# Redesigning a nanobody against an Acidaminococcus DUF2922 protein

The target is a DUF2922 domain-containing protein from Acidaminococcus: MYNKNHNLDIMFKDGYKNSRTVRIPCPKETLTAEAVTAAAQEIINLGTLLTDKNYPLVSMTSAKVKLVTDILDK

The starting nanobody, numbered sequentially along its chain, is: QVQLQESGGGLVQAGDSLRLSCTTSGSISSIFTTGWFRQAPGEEREFGASILSNGRTNYADSVKGRFTISRDNAKNTVYLQMNSLKAEDTAVYYCAAVVREAGSIFNPEDYWGQGTQVTVSS

Predicted structure:
């Protein structure tokens, strides 16, 4: 399990020039490319998540685990 | 490779209904989604409706409740039933399909028809 300040950001594309990033906070520490790809396939196949133009997601273009720290909080 | 042919466009009056058809051919088993876009003169092409291979449908807010997308798998045809047409629905309507080779989510391909004109007079 990742630290509280880690997010998994999966960028998807719809079938017409738009994108949507799905953010999953606190992902597991042992997350693999295979596990992320399988999760993305399920999201796309279900068709319930859309871009803000209501077009369904058809592909994944990136998946990144990011550490988020507010530099002003010290 | 997928070919798409639209039909059913024409001139109608406001309040009328019209049904567009999109017949697909070629390697159609790999189609993930089929949908309708439209482009009014001087505007960008916009999403209208889509139907996924699992049957789920989605609509742009501007047409929700008035348009219905459906599919007849025996005829390889996707329909757009357009009810309560308004002058602002005047556009060229394009059928589009997204193809996923072997279900891959990395490099989908899109295919477009040539478009069919729908003109709604007031």
């Amino acid at each position: 399990m990742y630290n509280k300040n880690h997010n998994l950001d999966i960028m998807f594309k719809d079938g017409y020039k738009n994108s949507r990033t799905v953010r999953i906070p606190c992902p597991k520490e042992t997350l693999t490319a295979e596990a992320v790809t399988a999760a993305a396939q399920e999201i796309i196949n279900l068709g319930t998540l859309l871009t803000d133009k209501n077009y369904p997601l058809v592909s994944m273009t990136s998946a990144k685990v990011k550490l988020v720290t507010d530099i002003l909080d010290k | 490779q997928v070919q798409l042919q639209e039909s059913g466009g024409g001139l109608v009056q406001a309040g009328d209904s019209l049904r567009l058809s999109c017949t697909t051919s070629g390697s159609i088993s790999s189609i993930f989604t089929t949908g309708w876009f439209r482009q009014a003169p001087g505007e960008e092409r916009e999403f209208g409706a889509s139907i996924l291979s699992n049957g789920r449908t989605n609509y742009a807010d501007s047409v929700k409740g008035r348009f219905t997308i459906s599919r007849d798998n025996a005829k390889n045809t996707v329909y757009l039933q357009m009810n309560s047409l308004k002058a602002e629905d005047t556009a060229v309507y394009y059928c589009a399909a997204v193809v996923r080779e072997a279900g891959s989510i990395f490099n989908p391909e899109d295919y477009w028809g040539q478009g069919t004109q729908v003109t709604v007079s007031s």

All structures and binding outcomes here are computed rather than measured.

1. If the binder carried R100W, would its predicted binding get stronger? No, it would weaken sharply. In the starting design, our first incumbent, Arg100 of the CDR3 loop hydrogen-bonds to target Asn45. Trading that flexible donor for a bulky ring may cost the bond, but the candidate has no reliable pose to check.

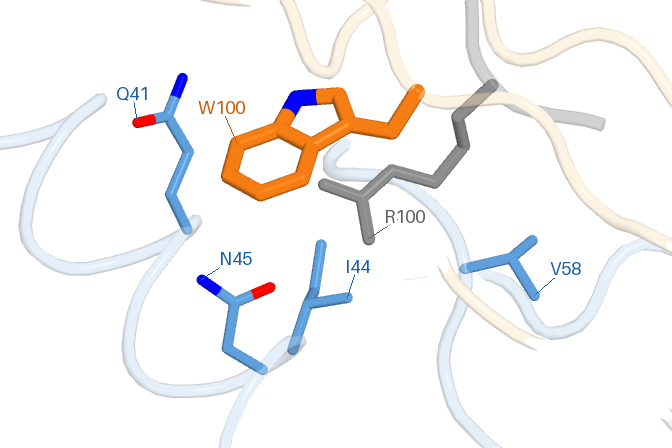
R100W is shown near target Gln41, Ile44, Asn45 and Val58, with the old side chain gray, the new one orange and target residues blue. Only one of the repeated predictions is pictured each time, with dashes for its possible hydrogen bonds; some don't hold up in repeat predictions, and the text doesn't count them.

2. Does the N54R/R100W/P108H candidate lose predicted affinity? Yes, a great deal. The swaps replace both Asn54 in CDR2 and Arg100, which hydrogen-bond to target Asn45, along with CDR3's Pro108, which rests on target Ser59. No convincing complex emerges, so the new contacts are unknown.

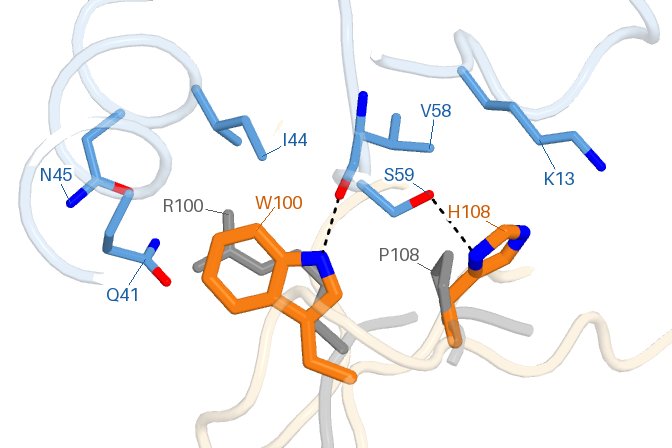
R100W and P108H appear with target Lys13, Asn45, Val58 and Ser59.

3. Does predicted binding get worse or better with Y59R/V98R/R100K? Much worse, most likely. In the incumbent, the Tyr59 backbone bonds to target Asn54, Val98 lies against target Val58, and Arg100 bonds to target Asn45. A charge at position 98 may suit that nonpolar contact poorly, though the pose is too uncertain to tell.

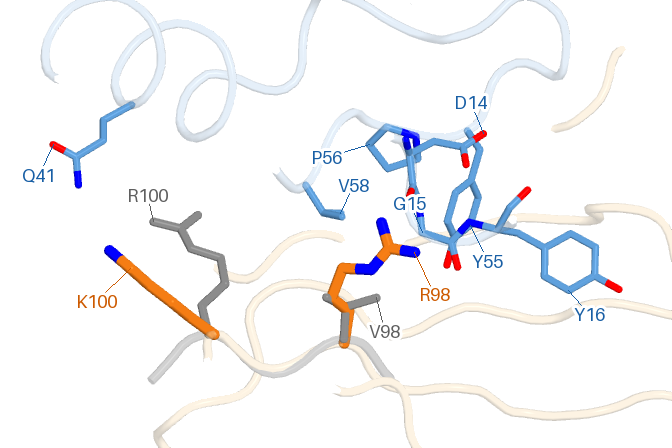
V98R and R100K are overlaid on the incumbent's pose near target Tyr16, Gln41 and Val58.

4. Does N54R alone make the binder less effective in the model? Yes, far less. The binder's Asn54 hydrogen-bonds to the backbone of target Asn45. Arginine may be too long to reproduce that bond, but no dependable structure shows where it goes.

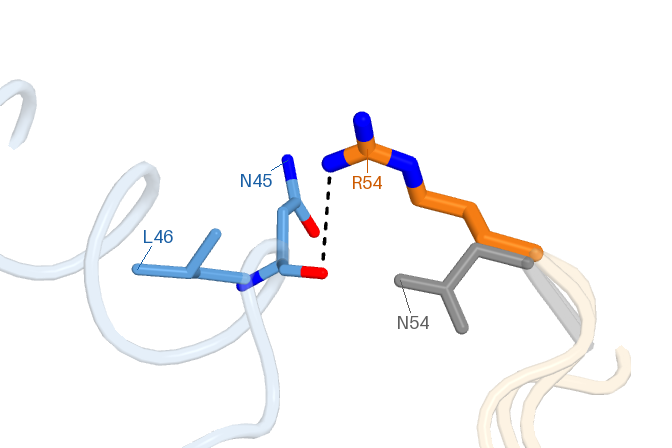
N54R is shown beside target Asn45 and Leu46.

5. Would R56V/R100W/P108H strengthen predicted binding? No, it would weaken instead. Besides repeating the CDR3 swaps, this candidate removes CDR2's Arg56, which bonds to the backbone of target Leu46 and lies along Gly47 and Thr48. Valine's side chain cannot form that bond, although the unsettled pose leaves the cause open.

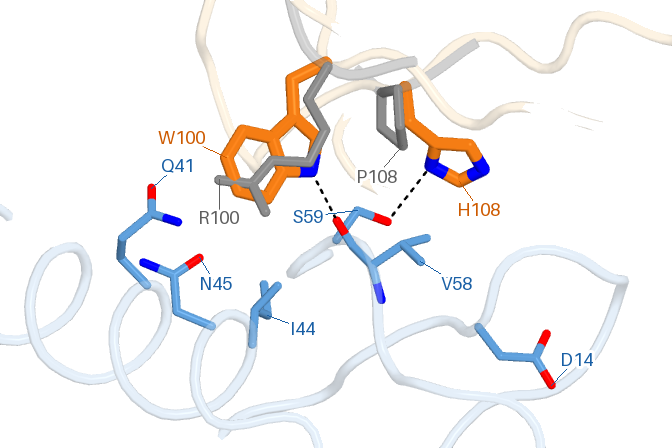
R100W and P108H are drawn with target Asp14, Asn45, Val58 and Ser59.

6. Does the N54R/P108H/D110T candidate lose predicted affinity? No, it gains, and becomes the incumbent. Where proline only rested on target Ser59, His108 contacts Lys13, Val58 and Ser59, and hydrogen-bonds to Ser59 and the Asp14 backbone. Thr110 bonds to the backbone of target Gly15, whereas Asp110 had no lasting partner. Arg54 leans on target Asn45, and binder Glu44 gains a salt bridge to target Lys17. These additions plausibly outweigh the lost bonds from positions 54 and 100 to Asn45, but no single swap can take the credit.

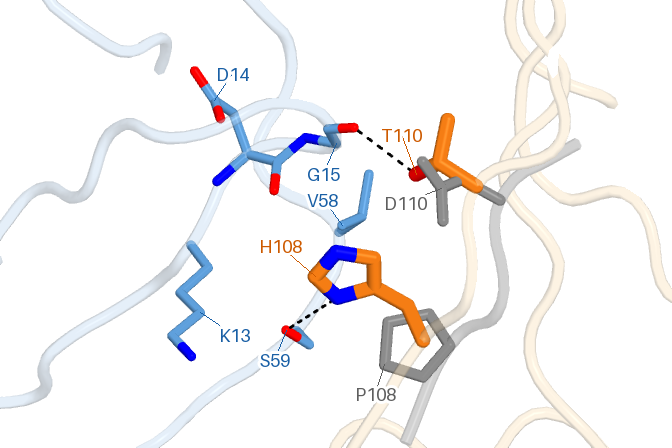
P108H and D110T appear with target Lys13, Asp14, Gly15, Val58 and Ser59.

7. Is binding expected to get worse or better with R56V/N107D/H108V? Far worse, most likely. Val56 drops the bond to the backbone of target Leu46, and Asp107 loses a faint contact with target Ser59. Val108 still meets target Val58 and Ser59 but cannot supply histidine's hydrogen bonds. Losing these polar links probably contributes.

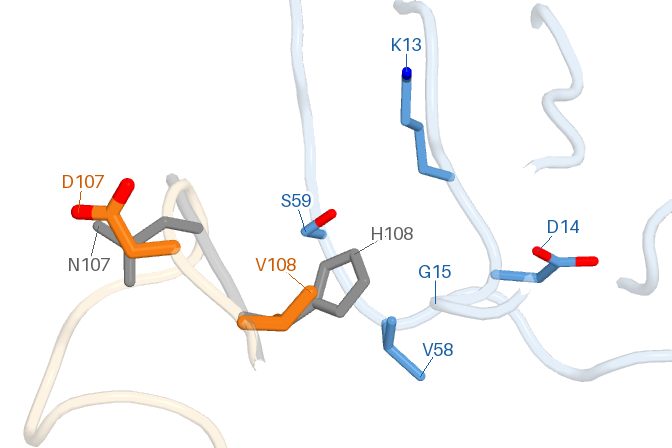
H108V and N107D are shown near target Lys13, Asp14, Val58 and Ser59.

8. Does L52N/R54G/H108V render the binder less effective? Yes, much less, by prediction. In CDR2, Asn52 gives up leucine's contact with target Pro56 and only grazes Asn45, while Gly54 has no side chain to lay against it. Val108 again lacks histidine's bonds, so the damage may come from both loops.

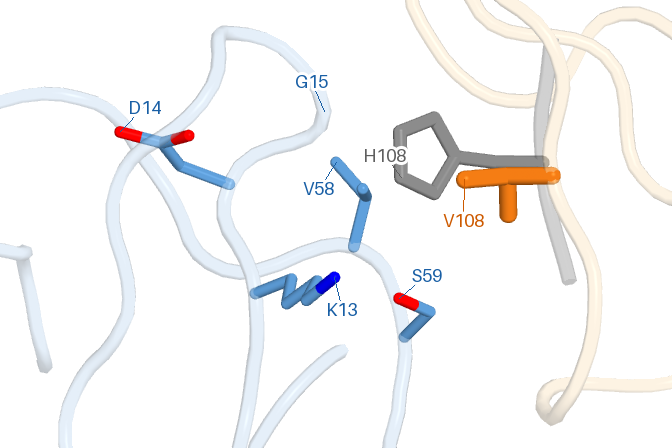
H108V is drawn with target Lys13, Asp14, Val58 and Ser59.

9. If the binder carried F32L/Y59F/T110K, would modelled binding get stronger? No, it would fall steeply. The swaps alter CDR1's Phe32, which covers target Ile44 and Val58, along with Tyr59 and Thr110, which bond to target Asn54 and Gly15 respectively. Losing a broad ring and a short hydrogen-bonding side chain could hurt, but the candidate cannot be placed reliably.

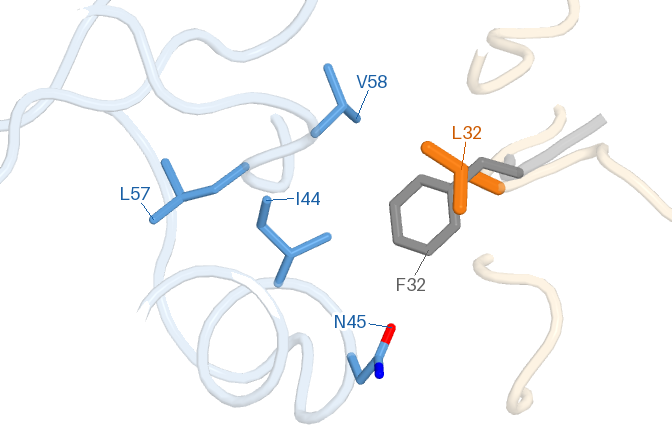
F32L appears among target Ile44, Asn45, Leu57 and Val58.

10. Does T33F cost predicted affinity? Yes, affinity is lost. Thr33 in CDR1 only brushes target Pro56 and Val58, while Phe33 presses on Pro56. Elsewhere some contacts form, but binder Phe37, Ser50 and Tyr59 lose theirs with target Tyr16, Pro56 and Asn54 respectively. The ring may shift how the binder sits.

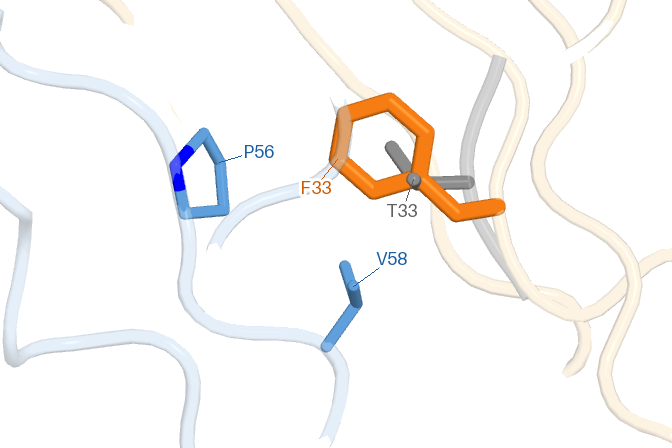
T33F is shown beside target Pro56 and Val58.

11. Does predicted binding get worse or better with I105T? Most likely neither, so the incumbent stays. CDR3's Ile105 nestles between target Met60 and the helix residues Thr37, Ala40, Gln41 and Ile44. Threonine loses Ala40 and Ile44 but keeps the backbone pairing with Met60 and hydrogen-bonds to Gln41. Together with new bonds from binder Arg100, that may offset the lost packing.

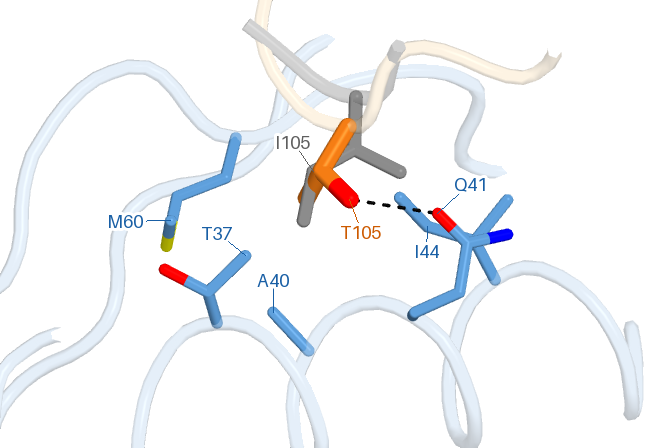
I105T is drawn with target Thr37, Ala40, Gln41, Ile44 and Met60.

12. Does T33E make the binder less effective? No, it is predicted to bind more effectively and becomes the incumbent. Glu33 settles against target Pro56, but so did phenylalanine, so that contact alone cannot explain the gain. The benefit may be indirect: binder Ala96 and Val98 now meet target Tyr16, and Arg100 meets target Val58, although the Glu44 salt bridge and some binder Phe47 contacts disappear.

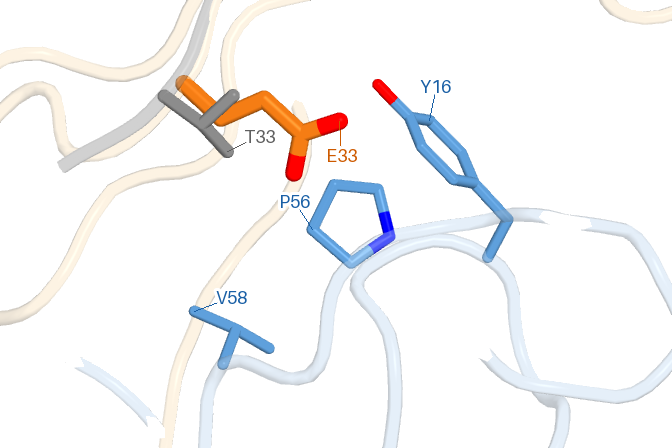
T33E appears with target Tyr16, Pro56 and Val58.

13. Would R54Y/G103D/F106V strengthen computed binding? No, it would weaken instead. Tyr54 stays against target Asn45 and adds a bond to its backbone. In CDR3, however, Asp103 loses glycine's faint touch on target Gln41, and Val106 scarcely reaches target Met60, where phenylalanine sat snugly. The lost hydrophobic contact may outweigh the new bond.

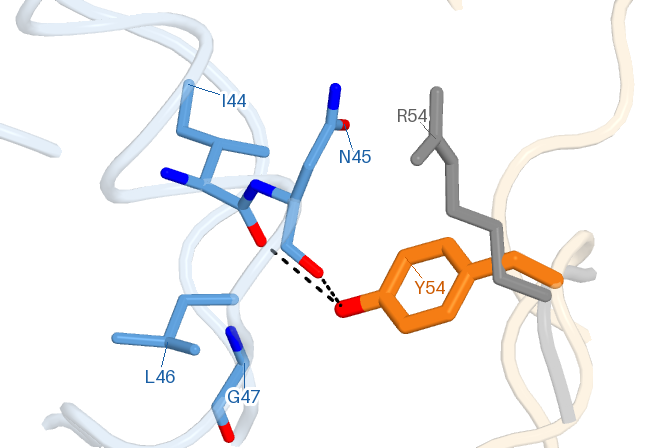
R54Y is shown near target Ile44, Asn45, Leu46 and Gly47.

14. Does the G35S/L52N/R100W candidate lose predicted affinity? No, it gains, and takes over as incumbent. Ser35 in CDR1 hydrogen-bonds to target Tyr16, which glycine hardly reached. Asn52 trades packing on target Pro56 for a bond to the Asn45 backbone. Trp100 keeps the bond to the target's Val58 backbone that Arg100 makes by this stage. L52N and R100W both appeared in losing candidates, so their value probably depends on their neighbours.

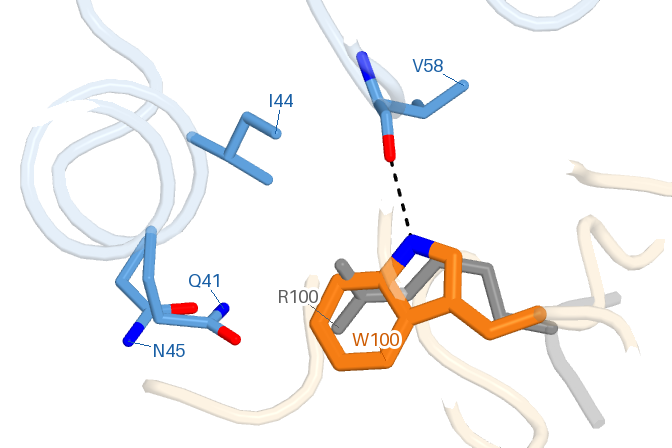
R100W is drawn among target Gln41, Ile44, Asn45 and Val58.

15. Is modelled binding worse or better with I105R? Worse, most likely. Arg105 retains the backbone pairing with target Met60 but loses all of isoleucine's packing, and binder His108 no longer rests on target Ser59. A long, charged side chain seems to fit poorly where compact, branched ones sit well.

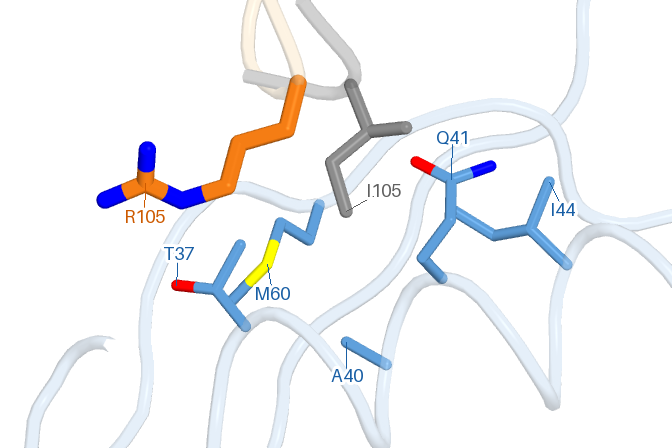
I105R appears with target Thr37, Ala40, Gln41, Ile44 and Met60.

16. Does F32H/W100S/I105D render the binder less effective? Yes, predicted binding is far weaker. Phe32 and Ile105, which both cover target Ile44, turn polar, and serine replaces the tryptophan bonded to target Val58. Stripping that hydrophobic cover is a plausible cause, but there is no trustworthy pose to confirm it.

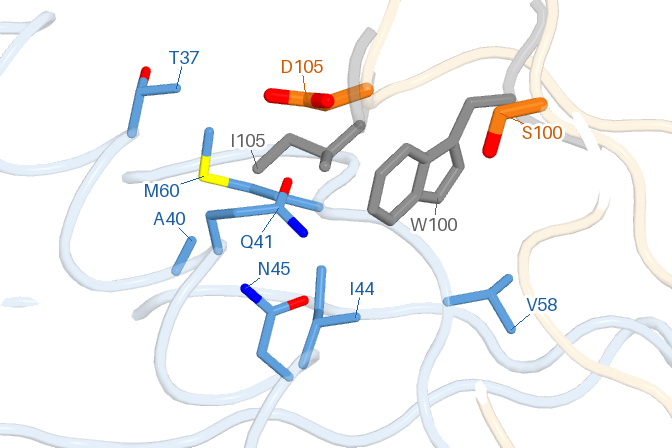
I105D and W100S are shown near target Gln41, Ile44, Val58 and Met60.

17. If the binder carried E33M/S50W/N107Q, would predicted binding get stronger? No, it would weaken greatly. Met33 and CDR2's Trp50 turn light touches on target Pro56 into full contacts, while Gln107, like asparagine, only skims target Ser59. Meanwhile binder Ser35 and Asn52 lose their bonds to target Tyr16 and Asn45. Extra bulk around Pro56 may hold those short side chains out of reach.

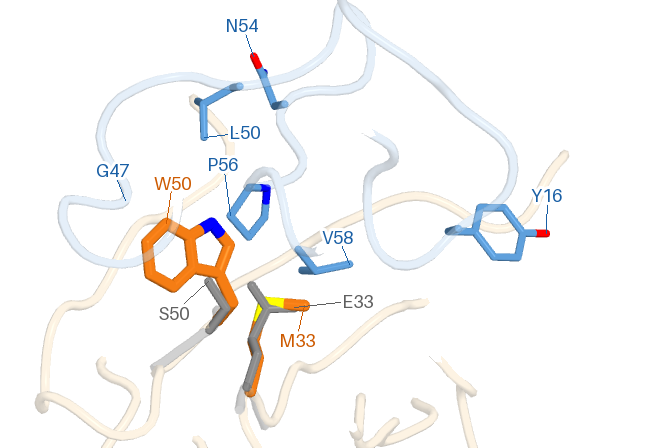
E33M and S50W are drawn with target Tyr16, Gly47, Pro56 and Val58.

The best design is candidate 14, which carries T33E/G35S/L52N/N54R/R100W/P108H/D110T. It is predicted to bind far better than the start, with moderate confidence in its modelled interface.

Its sequence is: QVQLQESGGGLVQAGDSLRLSCTTSGSISSIFETSWFRQAPGEEREFGASINSRGRTNYADSVKGRFTISRDNAKNTVYLQMNSLKAEDTAVYYCAAVVWEAGSIFNHETYWGQGTQVTVSS

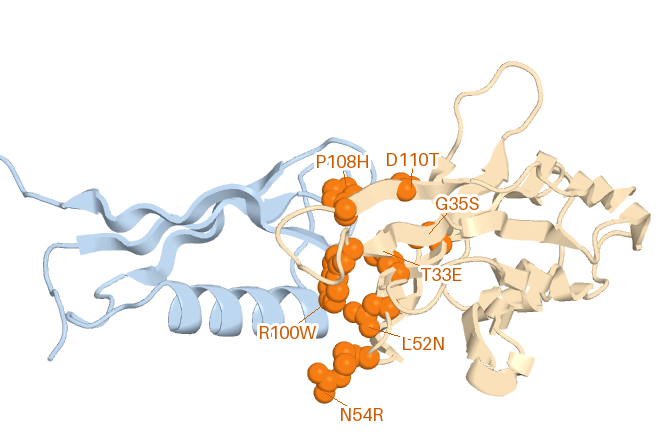
The final complex shows the target in pale blue and the binder in pale orange, with side chains changed from the start as orange spheres.

Against this target, the predictions favor a hydrophobic centre: binder Phe32 and Val98 on target Val58, Ile105 against the helix bearing target Ile44, and Phe106 on target Met60. Position 105 also pairs with the Met60 backbone and prefers a compact, branched side chain, with threonine doing about as well as isoleucine. The framework's aromatic Phe37, Phe47 and Trp112 cover target Tyr16 and Tyr55.

Around that centre, they favor hydrogen bonds, often to the target's backbone: binder His108 to Asp14 and Ser59, Thr110 to Gly15, Ser35 to Tyr16, Asn52 to Asn45, and Trp100 to Val58. These residues arrive in groups, so their individual worth is uncertain. Only Glu33 improves the prediction as a lone swap, apparently indirectly.

The predictions argue against charge at binder position 105 and large rings at 33 or 50. Candidates that replace Phe32, or put valine at 56, 106 or 108, also fare poorly, though always alongside other swaps. Finally, they favor judging swaps in context, since N54R and R100W each fail alone on the starting design yet both belong to the best one.